# Nanobody design against a YozE SAM-like domain

The target is a YozE SAM-like domain-containing protein from Chloroflexota.

Target sequence: MTERADSIMQQTFYQWLTSQTDREDVVGDFAATMQQFEEPQATRKKANAHMKWATWLVDKNATVDVIRAFNLAWREYQMNAELA

Starting nanobody, numbered sequentially along the chain: AVQLQASGGGFVQPGGSLRLSCAASGFTGLILVVGWFRQAPGKEREFVSAISWVRNRTYYADSVKGRFTISRDNSKNTVYLQMNSLRAEDTATYYCAAAQLPTDPVSSPSAYSYWGQGTQVTVSS

Folding the sequences together gives this model.
Amino acid sequence: MTERADSIMQQTFYQWLTSQTDREDVVGDFAATMQQFEEPQATRKKANAHMKWATWLVDKNATVDVIRAFNLAWREYQMNAELA
Amino acid sequence: AVQLQASGGGFVQPGGSLRLSCAASGFTGLILVVGWFRQAPGKEREFVSAISWVRNRTYYADSVKGRFTISRDNSKNTVYLQMNSLRAEDTATYYCAAAQLPTDPVSSPSAYSYWGQGTQVTVSS
Repeated sequence: MTERADSIMQQTFYQWLTSQTDREDVVGDFAATMQQFEEPQATRKKANAHMKWATWLVDKNATVDVIRAFNLAWREYQMNAELA
Repeated sequence: AVQLQASGGGFVQPGGSLRLSCAASGFTGLILVVGWFRQAPGKEREFVSAISWVRNRTYYADSVKGRFTISRDNSKNTVYLQMNSLRAEDTATYYCAAAQLPTDPVSSPSAYSYWGQGTQVTVSS
């Protein structure tokens, strides 16, 4: 039996998102925005990561358009993680 | 609250230069686009220039292309407008504005959620 280390398999939302900056849609625009910031430490753990991201964005005075973009990106992140 | 401060206006002869600054204070948010607009007395506010981080793009009104240059300080929340070869028709109050993820064109005032106080530019022959 082979032992598996899977810490490098699972991208955080930030890691996945910052690979999306070349997209010419709202997710790509959001990705380019987030690339300007360091990954928030609270979001590196998978427990409640979506809520922690939402809280971080509200603290940054995100507009409703930014929150909408975040939720679209999060949905894609989850689907990407399921297929990987 | 987010406030934008435009500065660097002044009095200059035709052919002269000025450099405007737009600095953010109280800012903790997600600004992606900064635009410059100008308004002369009795006229509508018109687009001058914008810079977008999202697409690494700069935008200019046709009337200022080749004369004005917009740039950003990488280490600060400050945007500059270098205005060269100034003309009498450039006389106006200049306003800077900011947006997070605008859905309207960057040349439209409606794209911007935050507006600064203006700085006066006067070009007199």

All structures here, and all verdicts on whether a mutation helps or harms binding, are computed rather than measured.

## CDR1 leucines and the edge of the interface

The first mutant is Leu30Gln + Leu32Tyr, in the nanobody's CDR1. Leu30 rests against target Phe37, Lys60 and Ala62, and Leu32 against target Thr33. Think of the pair as a predicted downgrade to binding. The mutant has no reliable placement on the target. A polar amide may suit the site beside target Phe37 poorly, or tyrosine may crowd target Thr33. The starting sequence remains the template, meaning the best design so far, from which each mutant is made.

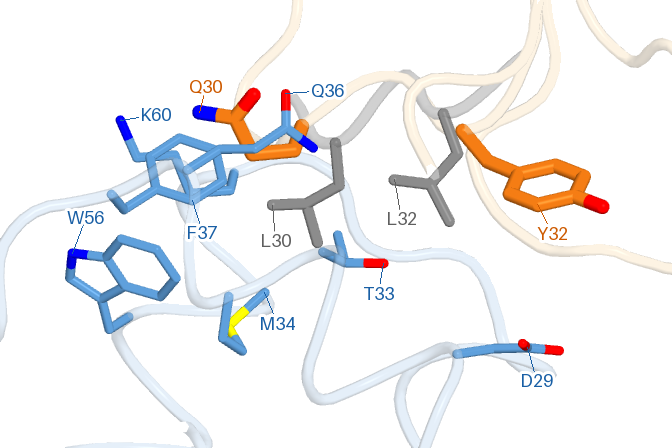
Leu30Gln + Leu32Tyr is overlaid on the template's pose near target Thr33, Phe37 and Lys60, with old side chains gray, new ones orange and target residues blue. Each close-up shows one of several predicted models, with close polar atoms joined by dashes; the description keeps to bonds found in a majority of the models.

Asn56Asp + Ser113Asp changes a CDR2 residue and a CDR3 residue, neither in consistent contact with the target. Relative to the template, the pair makes the predicted interaction stronger, and both mutations are carried forward. Asp56 still makes no lasting contact, and Asp113 only grazes target Thr63. These contacts do not explain the gain.

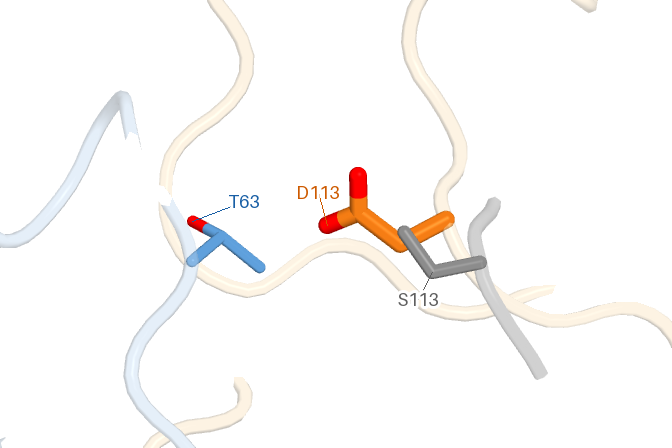
Ser113Asp is shown beside target Thr63.

## CDR2 and CDR1 along the target's Asp29 helix

Arg55Tyr replaces a CDR2 arginine that forms a salt bridge with target Asp29 and hydrogen bonds to the backbone of target Thr21, Arg23 and Gly28. Given this mutation, binding is expected to be greatly diminished. No dependable complex emerges. Tyrosine has no positive charge and only one hydroxyl, so it probably cannot hold a carboxylate and several backbone groups at once.

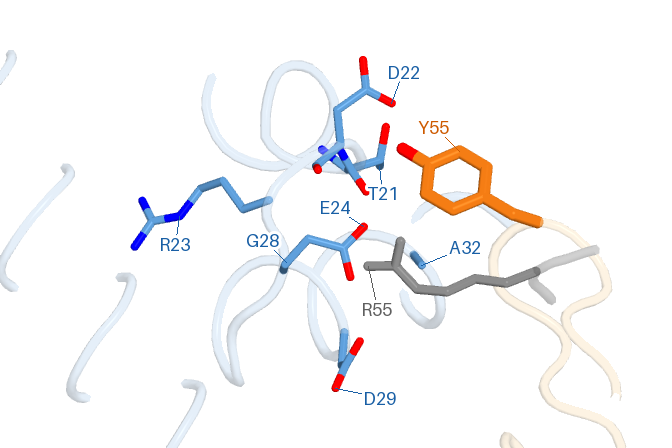
Arg55Tyr is overlaid on the template's pose among target Thr21, Arg23, Gly28 and Asp29.

Leu30Tyr + Val54Gln alters the leucine lying against target Phe37, Lys60 and Ala62, and a CDR2 valine that meets target Ala32 and Gln36. Relative to the template, the pair sharply weakens the modelled association. The binding geometry becomes uncertain. Both replacements are larger and more polar, and either could spoil a close nonpolar fit.

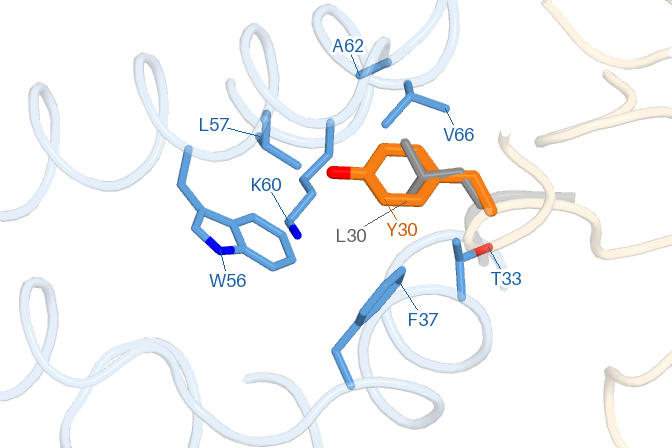
Leu30Tyr is shown with target Thr33, Phe37, Lys60 and Ala62.

Arg55Phe puts a nonpolar ring where arginine engages target Asp29 and the nearby backbone. With it, the nanobody is predicted to bind far less readily. New contacts cannot be assigned, but a phenylalanine side chain can supply neither the salt bridge nor the hydrogen bonds, which likely accounts for the loss.

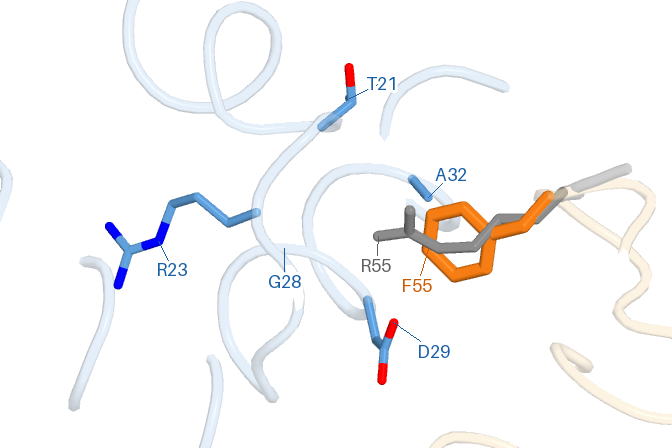
Arg55Phe is superimposed on the template's pose near target Thr21, Arg23, Gly28 and Asp29.

## CDR1 and CDR3 around target Lys60 and Thr63

Gly29Phe + Asp113Lys replaces a CDR1 glycine whose backbone hydrogen bonds to target Gln36, and the aspartate that brushes target Thr63. Think of this as a large downgrade to predicted binding. The mutant finds no convincing position. The added ring, the loss of glycine's flexibility or the charge reversal could each be responsible.

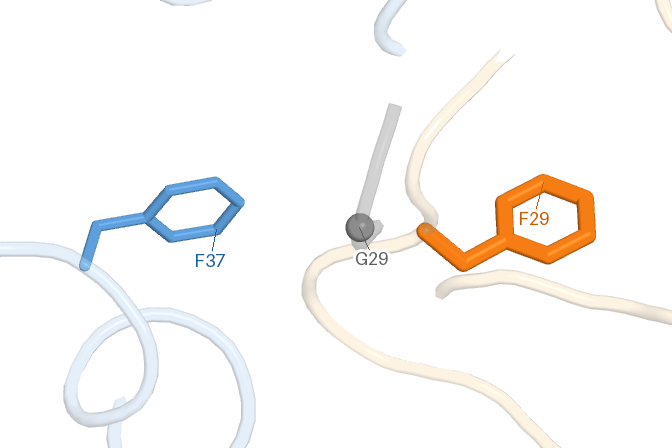
Gly29Phe is overlaid on the template's pose beside target Phe37.

Gln100Thr shortens a CDR3 residue that hydrogen bonds to the backbone of target Asn61 and Thr63 and lies against target Ala62, Thr63 and Val66. Relative to the template, it makes the computed interaction much weaker. The complex is poorly defined. Threonine is also polar, but its short, branched side chain probably cannot reach the backbone groups that glutamine does.

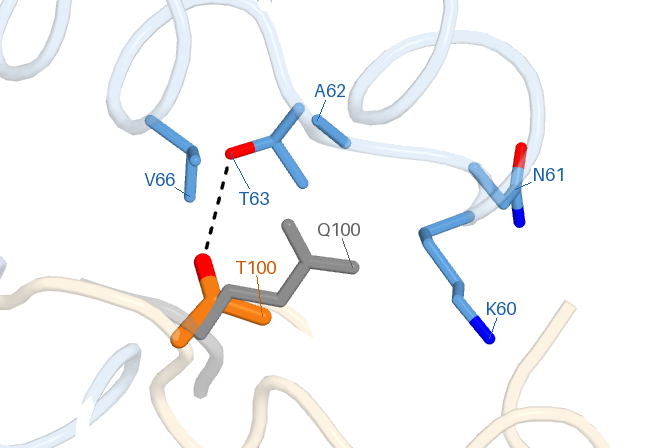
Gln100Thr is shown with target Asn61, Ala62, Thr63 and Val66.

Gly29Asp + Trp53Leu changes the glycine bonded through its backbone to target Gln36, and a CDR2 tryptophan that only skims that same residue. Given the pair, expected binding is greatly improved, and this mutant becomes the template.

The nanobody's new Asp29 rests against target Phe37 and Lys60 and forms a salt bridge with the lysine, while Leu53 has no persistent contact. Nanobody Phe27 now meets target Asn61. There are apparent costs too: nanobody Thr28 loses its hydrogen bond to the target's Lys60 backbone, and nanobody Asp113 sits near the like charge of target Asp65. The salt bridge is a plausible source of the gain, although neither mutation is tried alone.

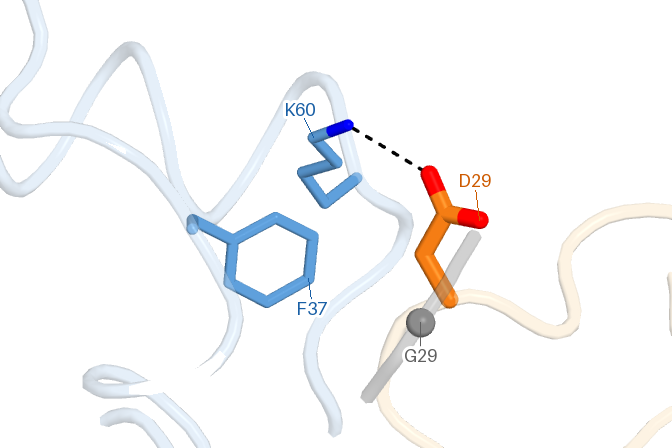
Gly29Asp is shown with target Phe37 and Lys60.

## Charge pairs and the Phe37 patch

Asp29Asn + Arg55Tyr neutralizes two nanobody residues: Asp29, paired with target Lys60, and Arg55, paired with the target's own Asp29. Relative to the template, this greatly weakens the predicted association. No trustworthy bound arrangement results. Neither salt bridge is possible now, but Arg55Tyr is damaging alone, so the cost of the asparagine is unknown.

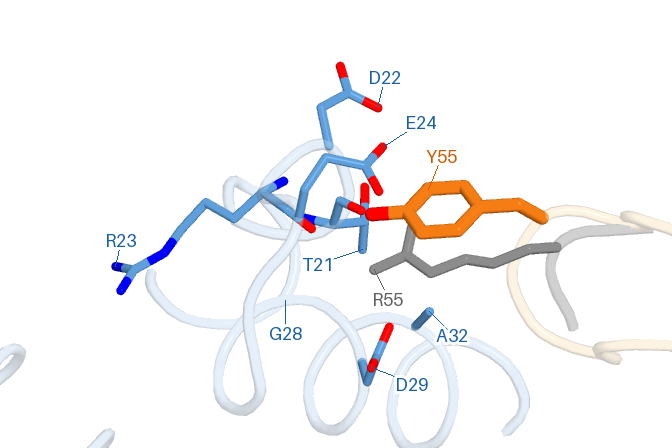
Arg55Tyr is laid onto the template's pose near target Arg23, Glu24, Gly28 and Asp29.

Leu30Phe + Ser108Tyr enlarges the leucine touching target Phe37, Lys60 and Ala62, and a CDR3 serine with no regular target contact. The nanobody is now expected to bind much less readily. Its placement is unresolved. Crowding at position 30 seems the likelier cause, though an effect of tyrosine on the shape of CDR3 cannot be excluded.

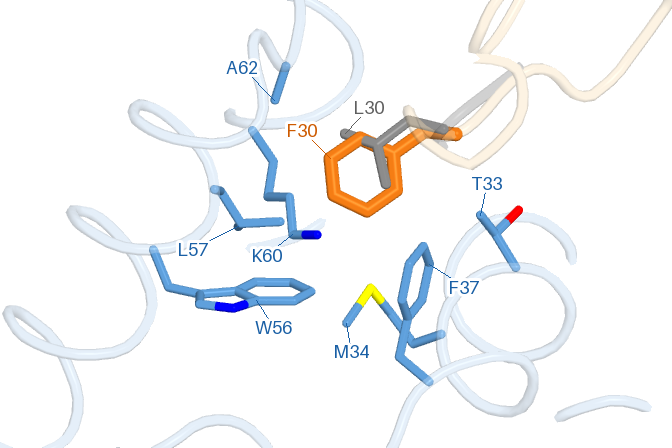
Leu30Phe is shown among target Phe37, Leu57, Lys60 and Ala62.

Leu30Phe + Gln100Asp combines the same change beside target Phe37 with replacement of the glutamine that grips the backbone of target Asn61 and Thr63. Think of the combination as a major downgrade to modelled binding. It yields no contacts that can be trusted. Beyond any crowding from the ring, aspartate is shorter than glutamine and lacks its hydrogen bond donor, which may leave the target loop without a partner.

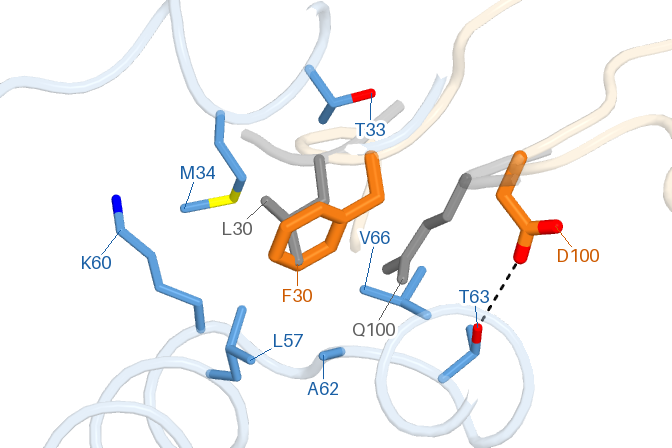
Leu30Phe + Gln100Asp is shown with target Thr33, Lys60, Ala62, Thr63 and Val66.

## CDR2 around target Ala32

Val54Leu lengthens the side chain that sits against target Ala32 and Gln36. Given this mutation, computed binding is severely diminished. The nanobody has no clear docking position. Because leucine is also nonpolar, the result suggests that the site depends on valine's compact shape as well as its hydrophobicity.

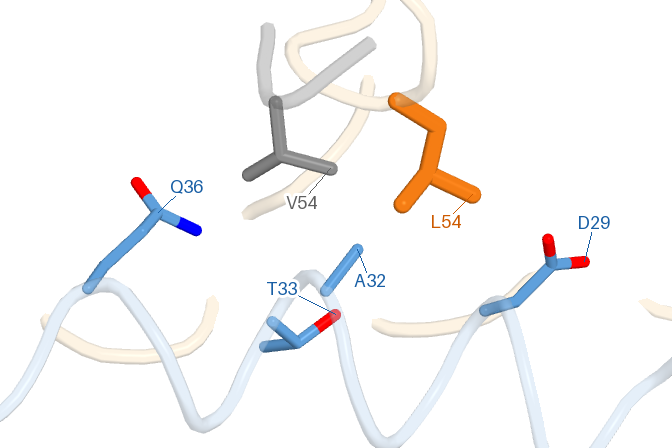
Val54Leu is shown beside target Ala32, Thr33 and Gln36.

Arg55Gln puts a neutral amide where arginine holds target Asp29 and the backbone of target Thr21, Arg23 and Gly28. Relative to the template, it makes the predicted interaction far weaker. Gln55 hydrogen bonds to target Asp29, but the salt bridge and backbone bonds are gone. Nanobody Arg57 also loses its salt bridge to target Glu24, and nanobody Asp29 no longer lies snugly against target Lys60. Polarity alone seems insufficient here, and arginine's reach and charge may help seat the rest of the interface.

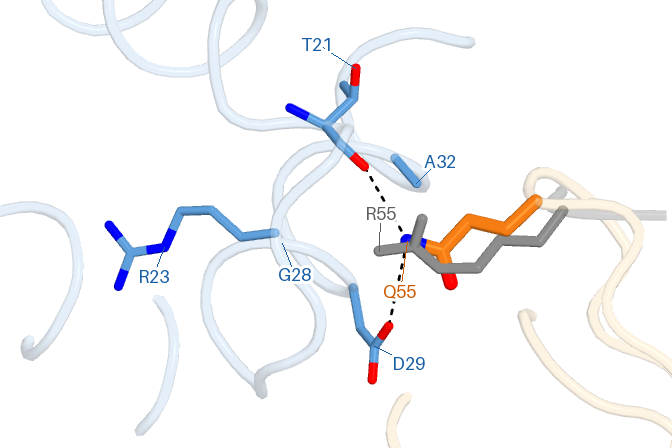
Arg55Gln is shown with target Thr21, Arg23, Gly28 and Asp29.

Val54Thr + Arg55Leu changes both the valine against target Ala32 and Gln36 and the arginine paired with target Asp29. Relative to the template, the pair greatly weakens the computed association. No credible complex is obtained. Leucine cannot make arginine's polar bonds, which could explain the loss without any contribution from threonine.

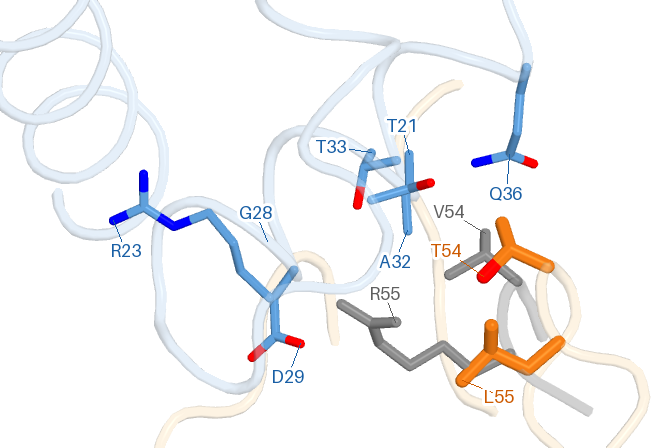
Val54Thr + Arg55Leu is shown with target Arg23, Asp29, Ala32 and Gln36.

## The target's Thr63 loop and Thr33 helix face

Gln100Tyr places an aromatic ring where glutamine bonds to the backbone of target Asn61 and Thr63 and touches target Ala62 and Val66. With it, the nanobody is predicted to bind far less readily. Its bound position is uncertain. Tyrosine is probably too bulky and rigid to reproduce the amide's bonds, so both larger and smaller replacements appear to fit poorly.

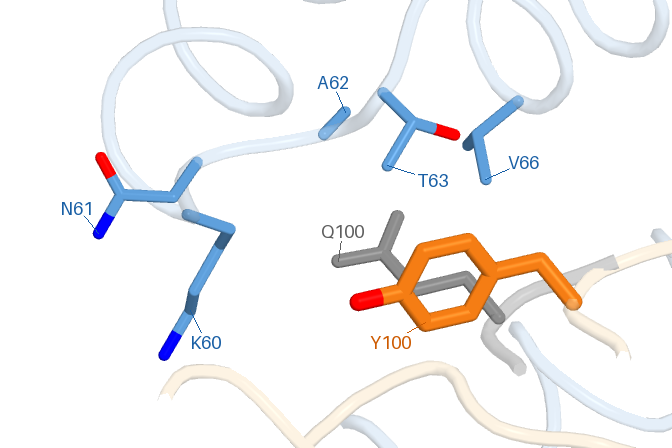
Gln100Tyr is shown near target Asn61, Ala62, Thr63 and Val66.

Leu32Ser trims a CDR1 leucine that, in the current template, leans on target Asp29. Think of it as a predicted upgrade to binding, and it joins the template. Ser32 makes only glancing contact with target Thr33, but nanobody Val54 now reaches that threonine and nanobody Arg55 settles against target Ala32. Removing nonpolar bulk beside a charged residue may let CDR2 sit closer to the helix.

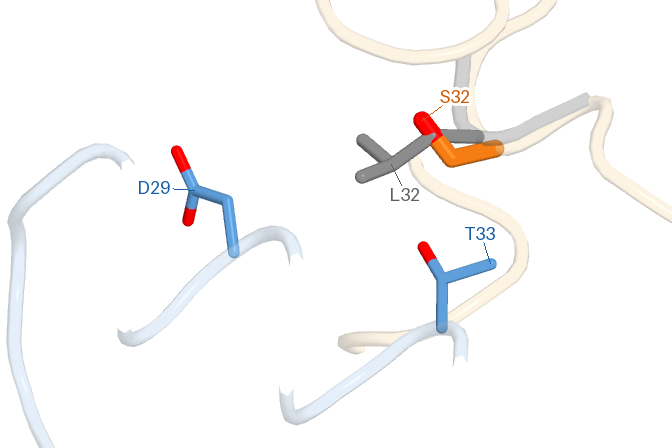
Leu32Ser is shown with target Asp29 and Thr33.

Leu30Trp + Arg55Ser enlarges the leucine against target Phe37, Lys60 and Ala62, and shortens the arginine that holds target Asp29 and the neighboring backbone. Given both, binding is expected to be greatly diminished. The mutant cannot be placed with any certainty. Serine lacks arginine's reach and charge, and tryptophan may overfill its site, but the two effects cannot be separated.

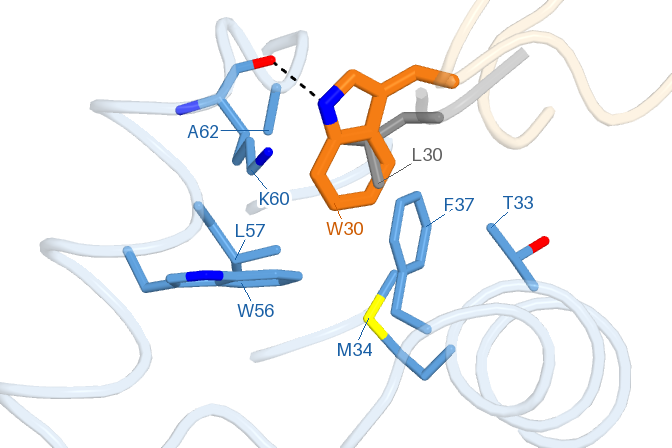
Leu30Trp is shown among target Thr33, Phe37, Lys60 and Ala62.

## The whole interface

The best design carries Gly29Asp + Leu32Ser + Trp53Leu + Asn56Asp + Ser113Asp. Its predicted binding is far better than that of the starting nanobody, and its interface is modelled with confidence.

Final sequence: AVQLQASGGGFVQPGGSLRLSCAASGFTDLISVVGWFRQAPGKEREFVSAISLVRDRTYYADSVKGRFTISRDNSKNTVYLQMNSLRAEDTATYYCAAAQLPTDPVSSPSAYDYWGQGTQVTVSS

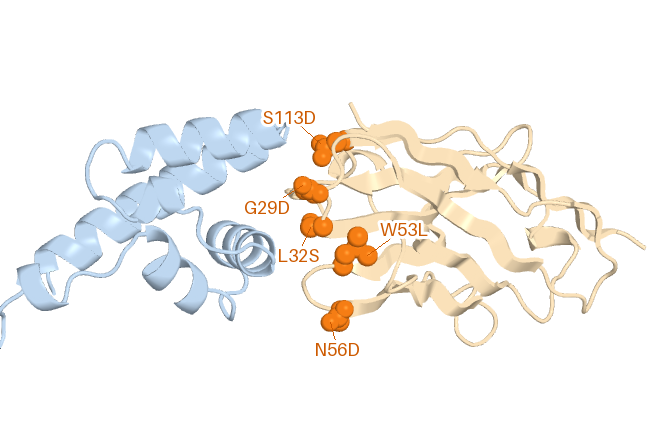
The whole final complex is shown with the target pale blue, the nanobody pale orange and the side chains that differ from the start as orange spheres.

The predictions favor two polar anchors on the nanobody. Arginine at 55 pairs with target Asp29 while bonding to the nearby backbone, and glutamine at 100 bonds to the target loop at Asn61 and Thr63. Compact valine at 54 suits the target helix at Ala32, Thr33 and Gln36. Leucine at 30 appears to suit the patch at target Phe37, although its replacements are only ever tried alongside other mutations.

Around this core, the favored design has an acidic residue at 29 facing target Lys60 and a small one at 32. Nanobody Arg57 pairs with target Glu24, nanobody Phe27 meets target Asn61, and nanobody Leu101 lies against target Val26, Asp29 and Val66, though no mutant tests these three positions.

The predictions argue against removing the charge and reach of Arg55, resizing Gln100 or enlarging Val54, and more tentatively against aromatic or polar residues at nanobody position 30. They favor keeping these side chains intact and adjusting charge and bulk around them.